Replacing residues in a nanobody against anti-sigma F factor antagonist

The nanobody covers a patch of anti-sigma F factor antagonist made of an N-terminal strand, the acidic loop after it, and the end of a neighbouring helix. All structures and binding effects here are computed, and none has been measured.

Target: MQIDFEMTDEILIASLNGELDHHTGAVIREEIDKTIDAFHSRHLIFNFEKVSFMDSSGIGVIMGRYNKITQLGGKLLITGCNEYIDRILDMSGIYTIAVRMTTLEEAIEKMKTETSEEEVEGSDR

Starting nanobody: EVQLVESGGGLVQAGESLRLSCAASGSISSNYDAGWYRQPPGKQREGVAAIGSNGETYYAESVKGRFAISKANAKNTVYLQMNSLRPEDTAVYYCKVWQGRSSYWGQGTQVTVSS

Structure prediction before any mutation:
Amino acid sequence: MQIDFEMTDEILIASLNGELDHHTGAVIREEIDKTIDAFHSRHLIFNFEKVSFMDSSGIGVIMGRYNKITQLGGKLLITGCNEYIDRILDMSGIYTIAVRMTTLEEAIEKMKTETSEEEVEGSDR
Amino acid sequence: EVQLVESGGGLVQAGESLRLSCAASGSISSNYDAGWYRQPPGKQREGVAAIGSNGETYYAESVKGRFAISKANAKNTVYLQMNSLRPEDTAVYYCKVWQGRSSYWGQGTQVTVSS
């Protein structure tokens, strides 16, 4: 499992490569949290384009990051899932708390628009 | 109110080094976090390095092993040592400081790395 981070103002982009499971989940959780704290990130985008496998431990990683980001007043977006991962996230209820986006570029643009609107929009009504 | 001024940018050849400085003034305390960002031509501003009030440092993958962030609390100054520069490092470099619930940006300094 490999994680690449990109920072744009208050947005942390975490691009995962490989498997998100019991063996990798703890390290992924720690690395994301430390990076959020270091750059004072408010929003998080998971890029799952290269994620090949996920189990219930991966759901916990996502849920934990959602709780952290929400306490900071931000949003969690998920992009790039293949059909297998997408079904897991849908069946587990993740898309009721995280915003599903098709591409990373769309996710970035959505977060820029919401940041400019200063939350006065909520879900953009 | 905190004001940040970056300096130390310029034109260098690939493989050379530069040291950027970010001097903080105004109502700045010793308990702040700081970071460096850069905006390459035609691209979005991206985080490069950060240092906490406790001295712990973090780096973007593209600069690990080449860049080093530091700060001198007695001078309220943050540094970015940039070694082994590449043309891809060409950007306007910005300093950012987080203090309390506020954050502050510098005006930026240009770094241009020619091949």

Numbering is sequential along each chain, not an antibody scheme. At the start, binder A50 and Y58 in CDR2 lie against the helix, while D33 in CDR1 and W98 in CDR3 meet target H40 just beyond it. In the framework, G47 pairs backbones with target M7, R45 forms a salt bridge with target D9, and Q44 hydrogen-bonds to target K112.

Round 1 is Y58->H/R101->G/S103->T. Y58 rests on target K34 and A38, while the two CDR3 residues have no steady partner. The set is predicted to boost binding and is carried forward. H58 also reaches target T35, binder E56 gains a salt bridge to target K34, and binder E61 meets target D4 despite their like charges. The smaller ring may seat better, but no replacement can be credited alone.

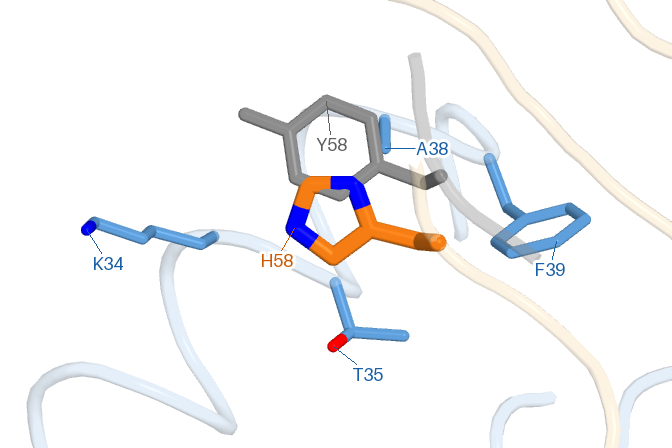
Y58->H beside target K34, T35, A38 and F39, with the old side chain gray, the new one orange and target residues blue. Each close-up shows one of several predicted models, with close polar atoms joined by dashes; the text counts only contacts that most of the models share.

Round 2, D33->P, changes the residue that touches and hydrogen-bonds to target H40. Predicted binding falls sharply against the best design so far, and no reliable pose emerges. Proline lacks a hydrogen-bonding side chain and may also distort CDR1.

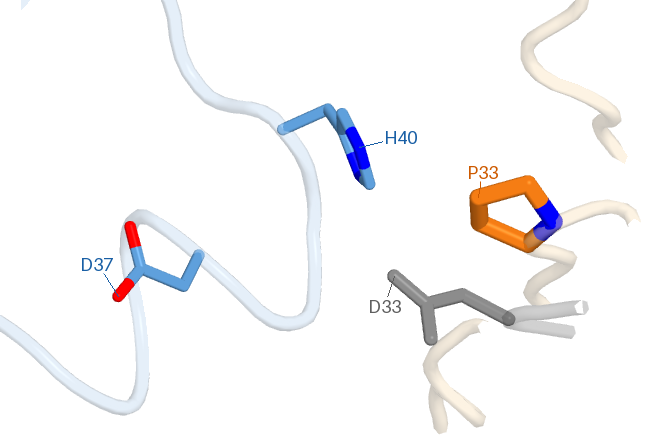
D33->P near target D37 and H40.

Round 3 tries A50->V, where alanine sits against target A38 and F39. This is predicted to diminish binding. Valine keeps both contacts, but binder E56 and H58 lose target K34, suggesting that the extra bulk displaces CDR2.

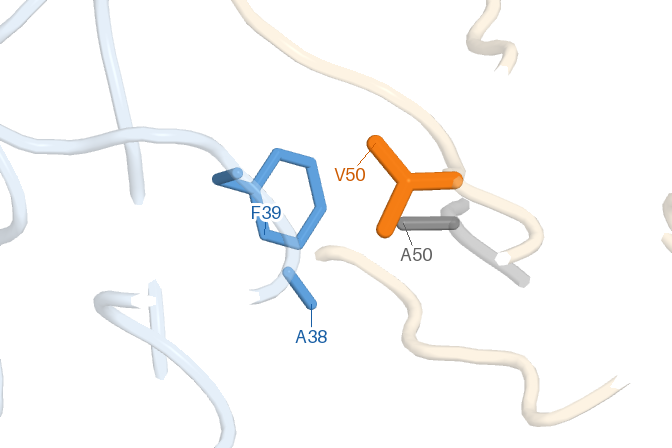
A50->V against target A38 and F39.

Round 4, D33->R, reverses the charge facing target H40. Modelled binding weakens. Arginine gives up H40 for a hydrogen bond to the backbone of target D37, probably because it is too long for the original arrangement.

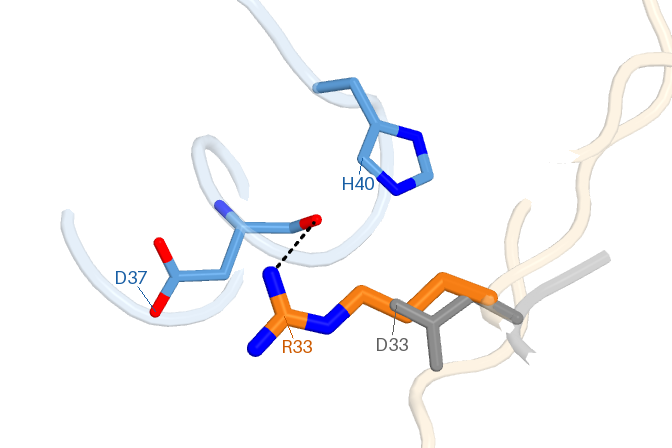
D33->R with target D37 and H40.

Round 5 is Y59->E/W98->F. Y59 grazes target F5, and W98 leans on target H40. The pair is predicted to diminish binding. F98 keeps H40 and E59 has no lasting contact, while binder E56 loses its salt bridge and binder E61 loses its packing with target D4 and backbone bond to F5. Those losses may explain the drop, though either replacement could be responsible.

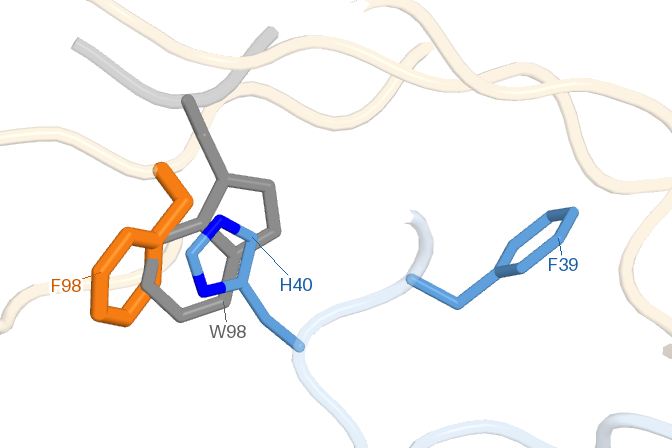
W98->F beside target F39 and H40.

Round 6, A50->N/Y59->K, alters the alanine on target A38 and F39 and the tyrosine skimming target F5. A large loss of binding is predicted, with no dependable pose. Asparagine may be too large and polar for that nonpolar spot, although the lysine could contribute.

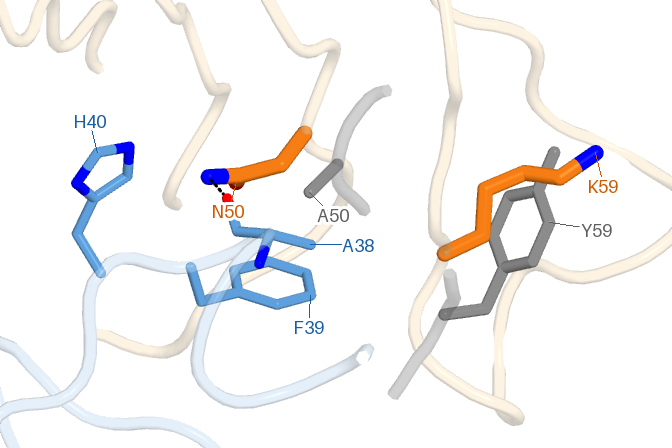
A50->N/Y59->K with target A38, F39 and H40.

Round 7 combines E56->Y/H58->F/W98->T, changing the salt bridge to target K34, the ring on target K34, T35 and A38, and the ring on target H40. It is predicted to diminish binding greatly. The complex cannot be placed with confidence, so contacts cannot show which change matters.

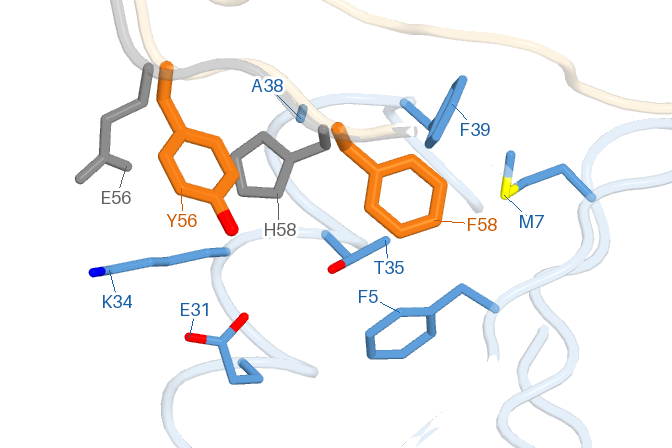
H58->F and E56->Y among target F5, M7, E31, K34, T35, A38 and F39.

Round 8 is E56->D/H58->Y/S102->T. E56 pairs with target K34, H58 lies along the helix, and S102 has no steady partner. Predicted binding declines. D56 loses the salt bridge, Y58 misses target T35, and T102 stays free. Shorter reach at 56 or the restored tyrosine could be the cause.

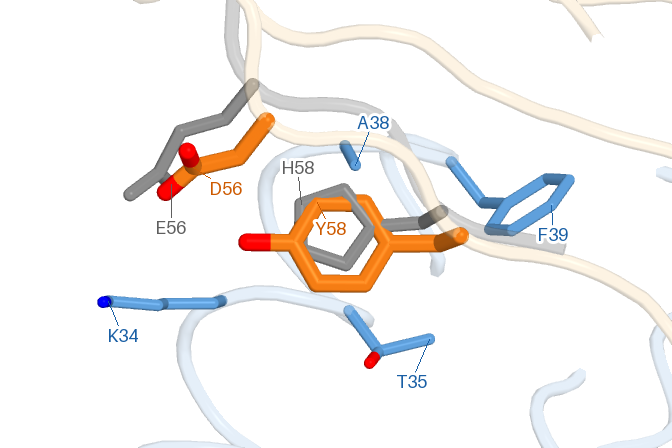
H58->Y and E56->D near target K34, T35, A38 and F39.

Round 9 applies H58->D to the ring touching target K34, T35 and A38. Predicted binding is essentially unchanged, and histidine stays. Aspartate hydrogen-bonds to target T35 and touches A38 and F39, perhaps offsetting the loss of binder E56's salt bridge.

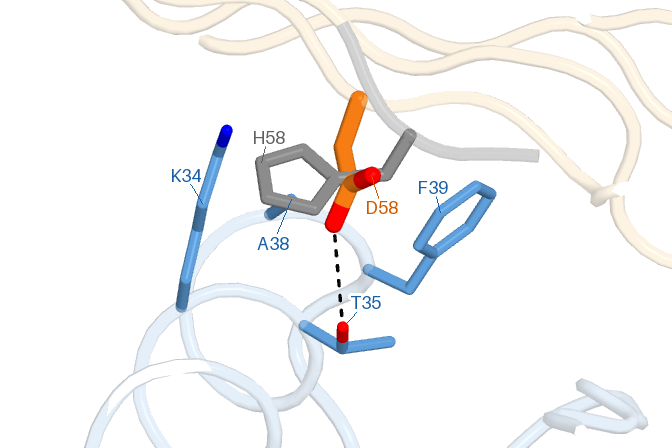
H58->D beside target K34, T35, A38 and F39.

Round 10, D33->Y/E56->D/W98->N, changes both partners of target H40 and the acid paired with target K34. Computed binding drops steeply, leaving no trustworthy pose. Disturbing both H40 contacts at once is a plausible cause.

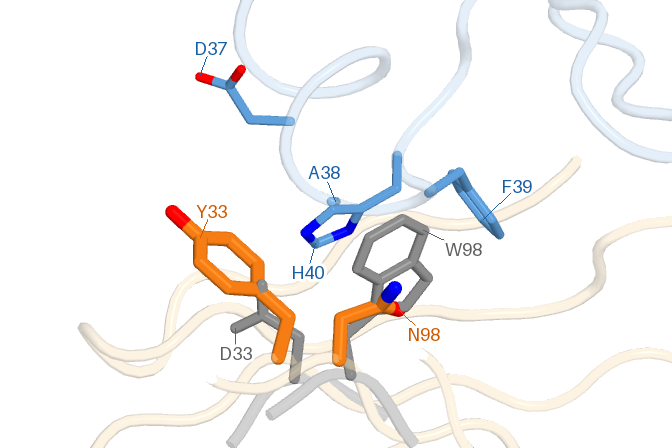
D33->Y and W98->N around target D37, A38, F39 and H40.

Round 11 is D33->T/A50->I/Y59->T, at positions touching target H40, A38 and F39, and faintly F5. The trio is predicted to diminish binding severely, and its placement is uncertain. Isoleucine may crowd the helix as valine seems to, but its effect is not isolated.

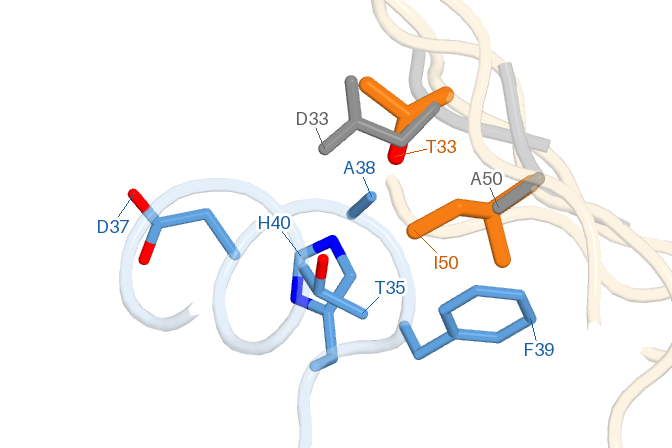
A50->I and D33->T laid onto the earlier design's pose, with target T35, D37, A38, F39 and H40.

Round 12, H58->W, enlarges the ring on target K34, T35 and A38. Binding is expected to weaken. Tryptophan spreads across target F5, M7, T35, A38 and F39 and hydrogen-bonds to T35, but binder E56 loses its salt bridge and binder E61 its hold on the strand. The large ring apparently gains contacts at its neighbours' expense.

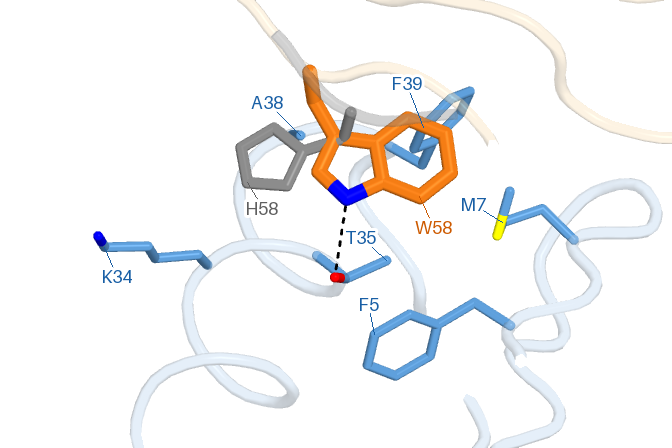
H58->W among target F5, M7, K34, T35, A38 and F39.

Round 13 tries A50->I/E56->R/W98->F, whose original residues meet target A38 and F39, K34, and H40 respectively. Predicted binding is far weaker, with no convincing pose. Crowding at 50 and a positive charge facing target K34 are both possible reasons.

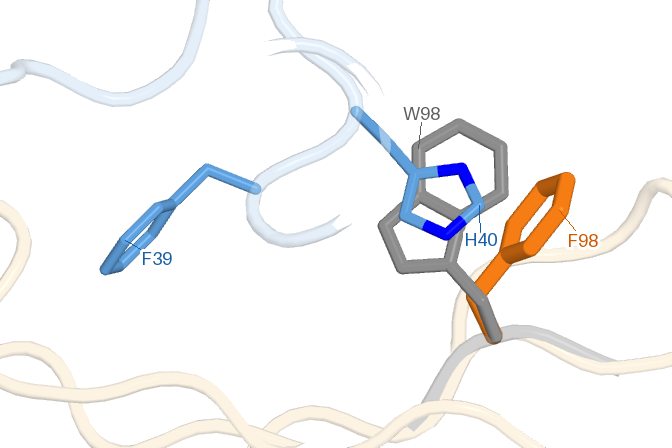
W98->F laid onto the earlier design's pose, beside target F39 and H40.

Round 14, D33->R/Y59->F, replaces the aspartate bonded to target H40 and the tyrosine brushing target F5. It is predicted to diminish binding markedly, and no settled pose is found. Arginine alone costs less, so losing the tyrosine hydroxyl seems to add harm, for reasons the contacts do not reveal.

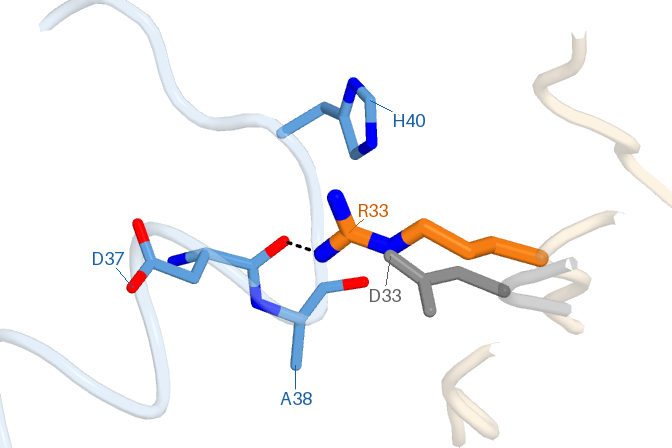
D33->R near target D37, A38 and H40.

Round 15 is G52->Q/S102->R, at CDR2 and CDR3 positions without steady target contact. The pair is predicted to boost binding and becomes the best design so far. Q52 now rests on target A38, while R102 finds no partner. The added helix contact may outweigh the loss of binder E56's salt bridge and of binder E61's packing and backbone bond to the strand.

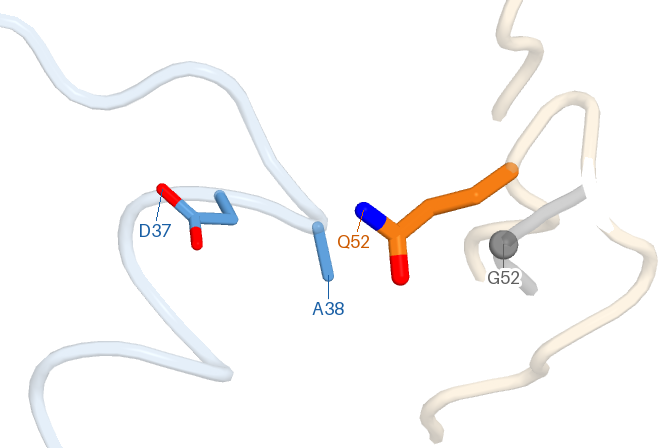
G52->Q beside target D37 and A38.

Round 16 makes K96->R in CDR3, where lysine hydrogen-bonds to the backbone of target D9. Modelled binding improves, and the replacement is kept. Arginine retains that bond and adds a salt bridge to target E10, while binder Q44 gains packing against target K112. The broad guanidinium group probably lets one side chain serve both loop residues.

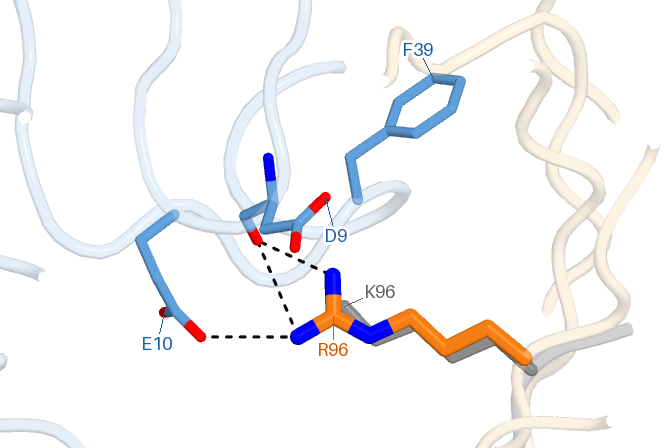
K96->R with target D9, E10 and F39.

Round 17, D33->N, neutralizes the partner of target H40 with little change in size. This is predicted to diminish binding. N33 has no stable contact, and binder R96 leaves target D9 and E10 for the backbone of F39. The carboxylate itself therefore seems important for holding H40.

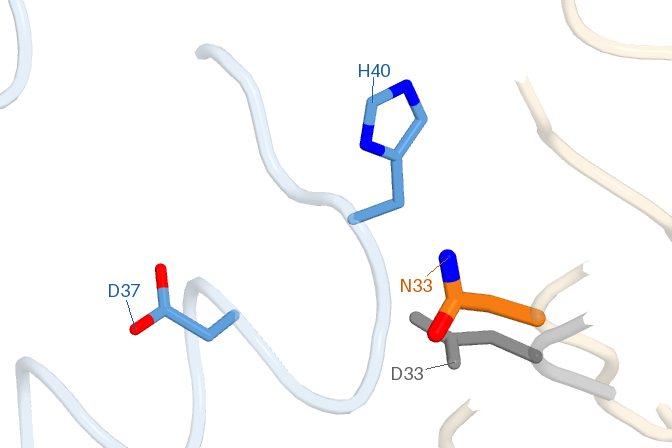
D33->N near target D37 and H40.

Round 18, R102->G, removes a side chain with no lasting target contact. Predicted binding stays about level, and arginine is retained. Glycine makes no steady contact either. This tolerance suggests that Q52 supplies most of the gain in round 15.

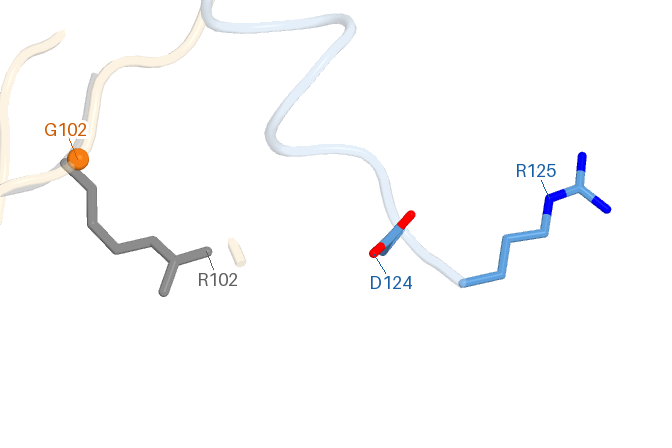
R102->G with target D124 and R125.

The best design overall comes from round 16 and carries G52->Q/Y58->H/K96->R/R101->G/S102->R/S103->T. It is predicted to bind far better than the start, with a confidently modelled interface.

Final nanobody: EVQLVESGGGLVQAGESLRLSCAASGSISSNYDAGWYRQPPGKQREGVAAIQSNGETHYAESVKGRFAISKANAKNTVYLQMNSLRPEDTAVYYCRVWQGGRTYWGQGTQVTVSS

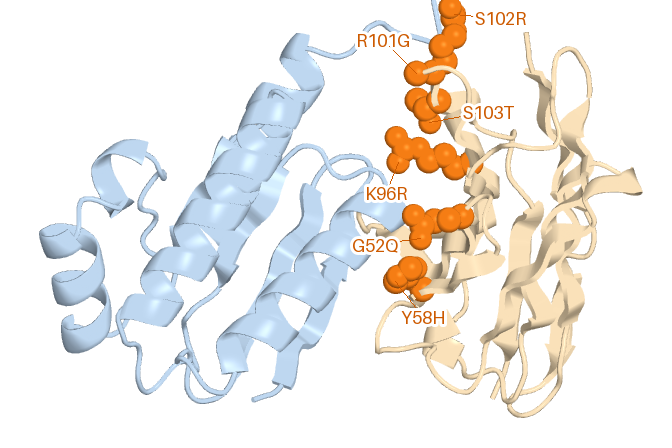
The final complex, with the target pale blue, the binder pale orange and side chains that differ from the start as orange spheres.

The predictions favor a binder that holds the helix end and the acidic loop together. Target H40 is best met by aspartate at binder position 33, with W98 alongside, although that tryptophan is never replaced alone. The helix suits a small alanine at 50, glutamine at 52, and a modest polar residue, histidine or aspartate, at 58. The acidic loop suits arginines at 45 and 96. Framework residues complete the interface, with binder Y37 on target F39, Q44 on target T8 and K112, G47 on target M7, and W105 on target D9.

The predictions argue against replacing binder D33, enlarging position 50, or putting tryptophan at 58. Binder Y59 is safest left alone, though it is only changed in combinations. Position 102 is tolerant, and the salt bridge from binder E56 can be traded away when other contacts compensate.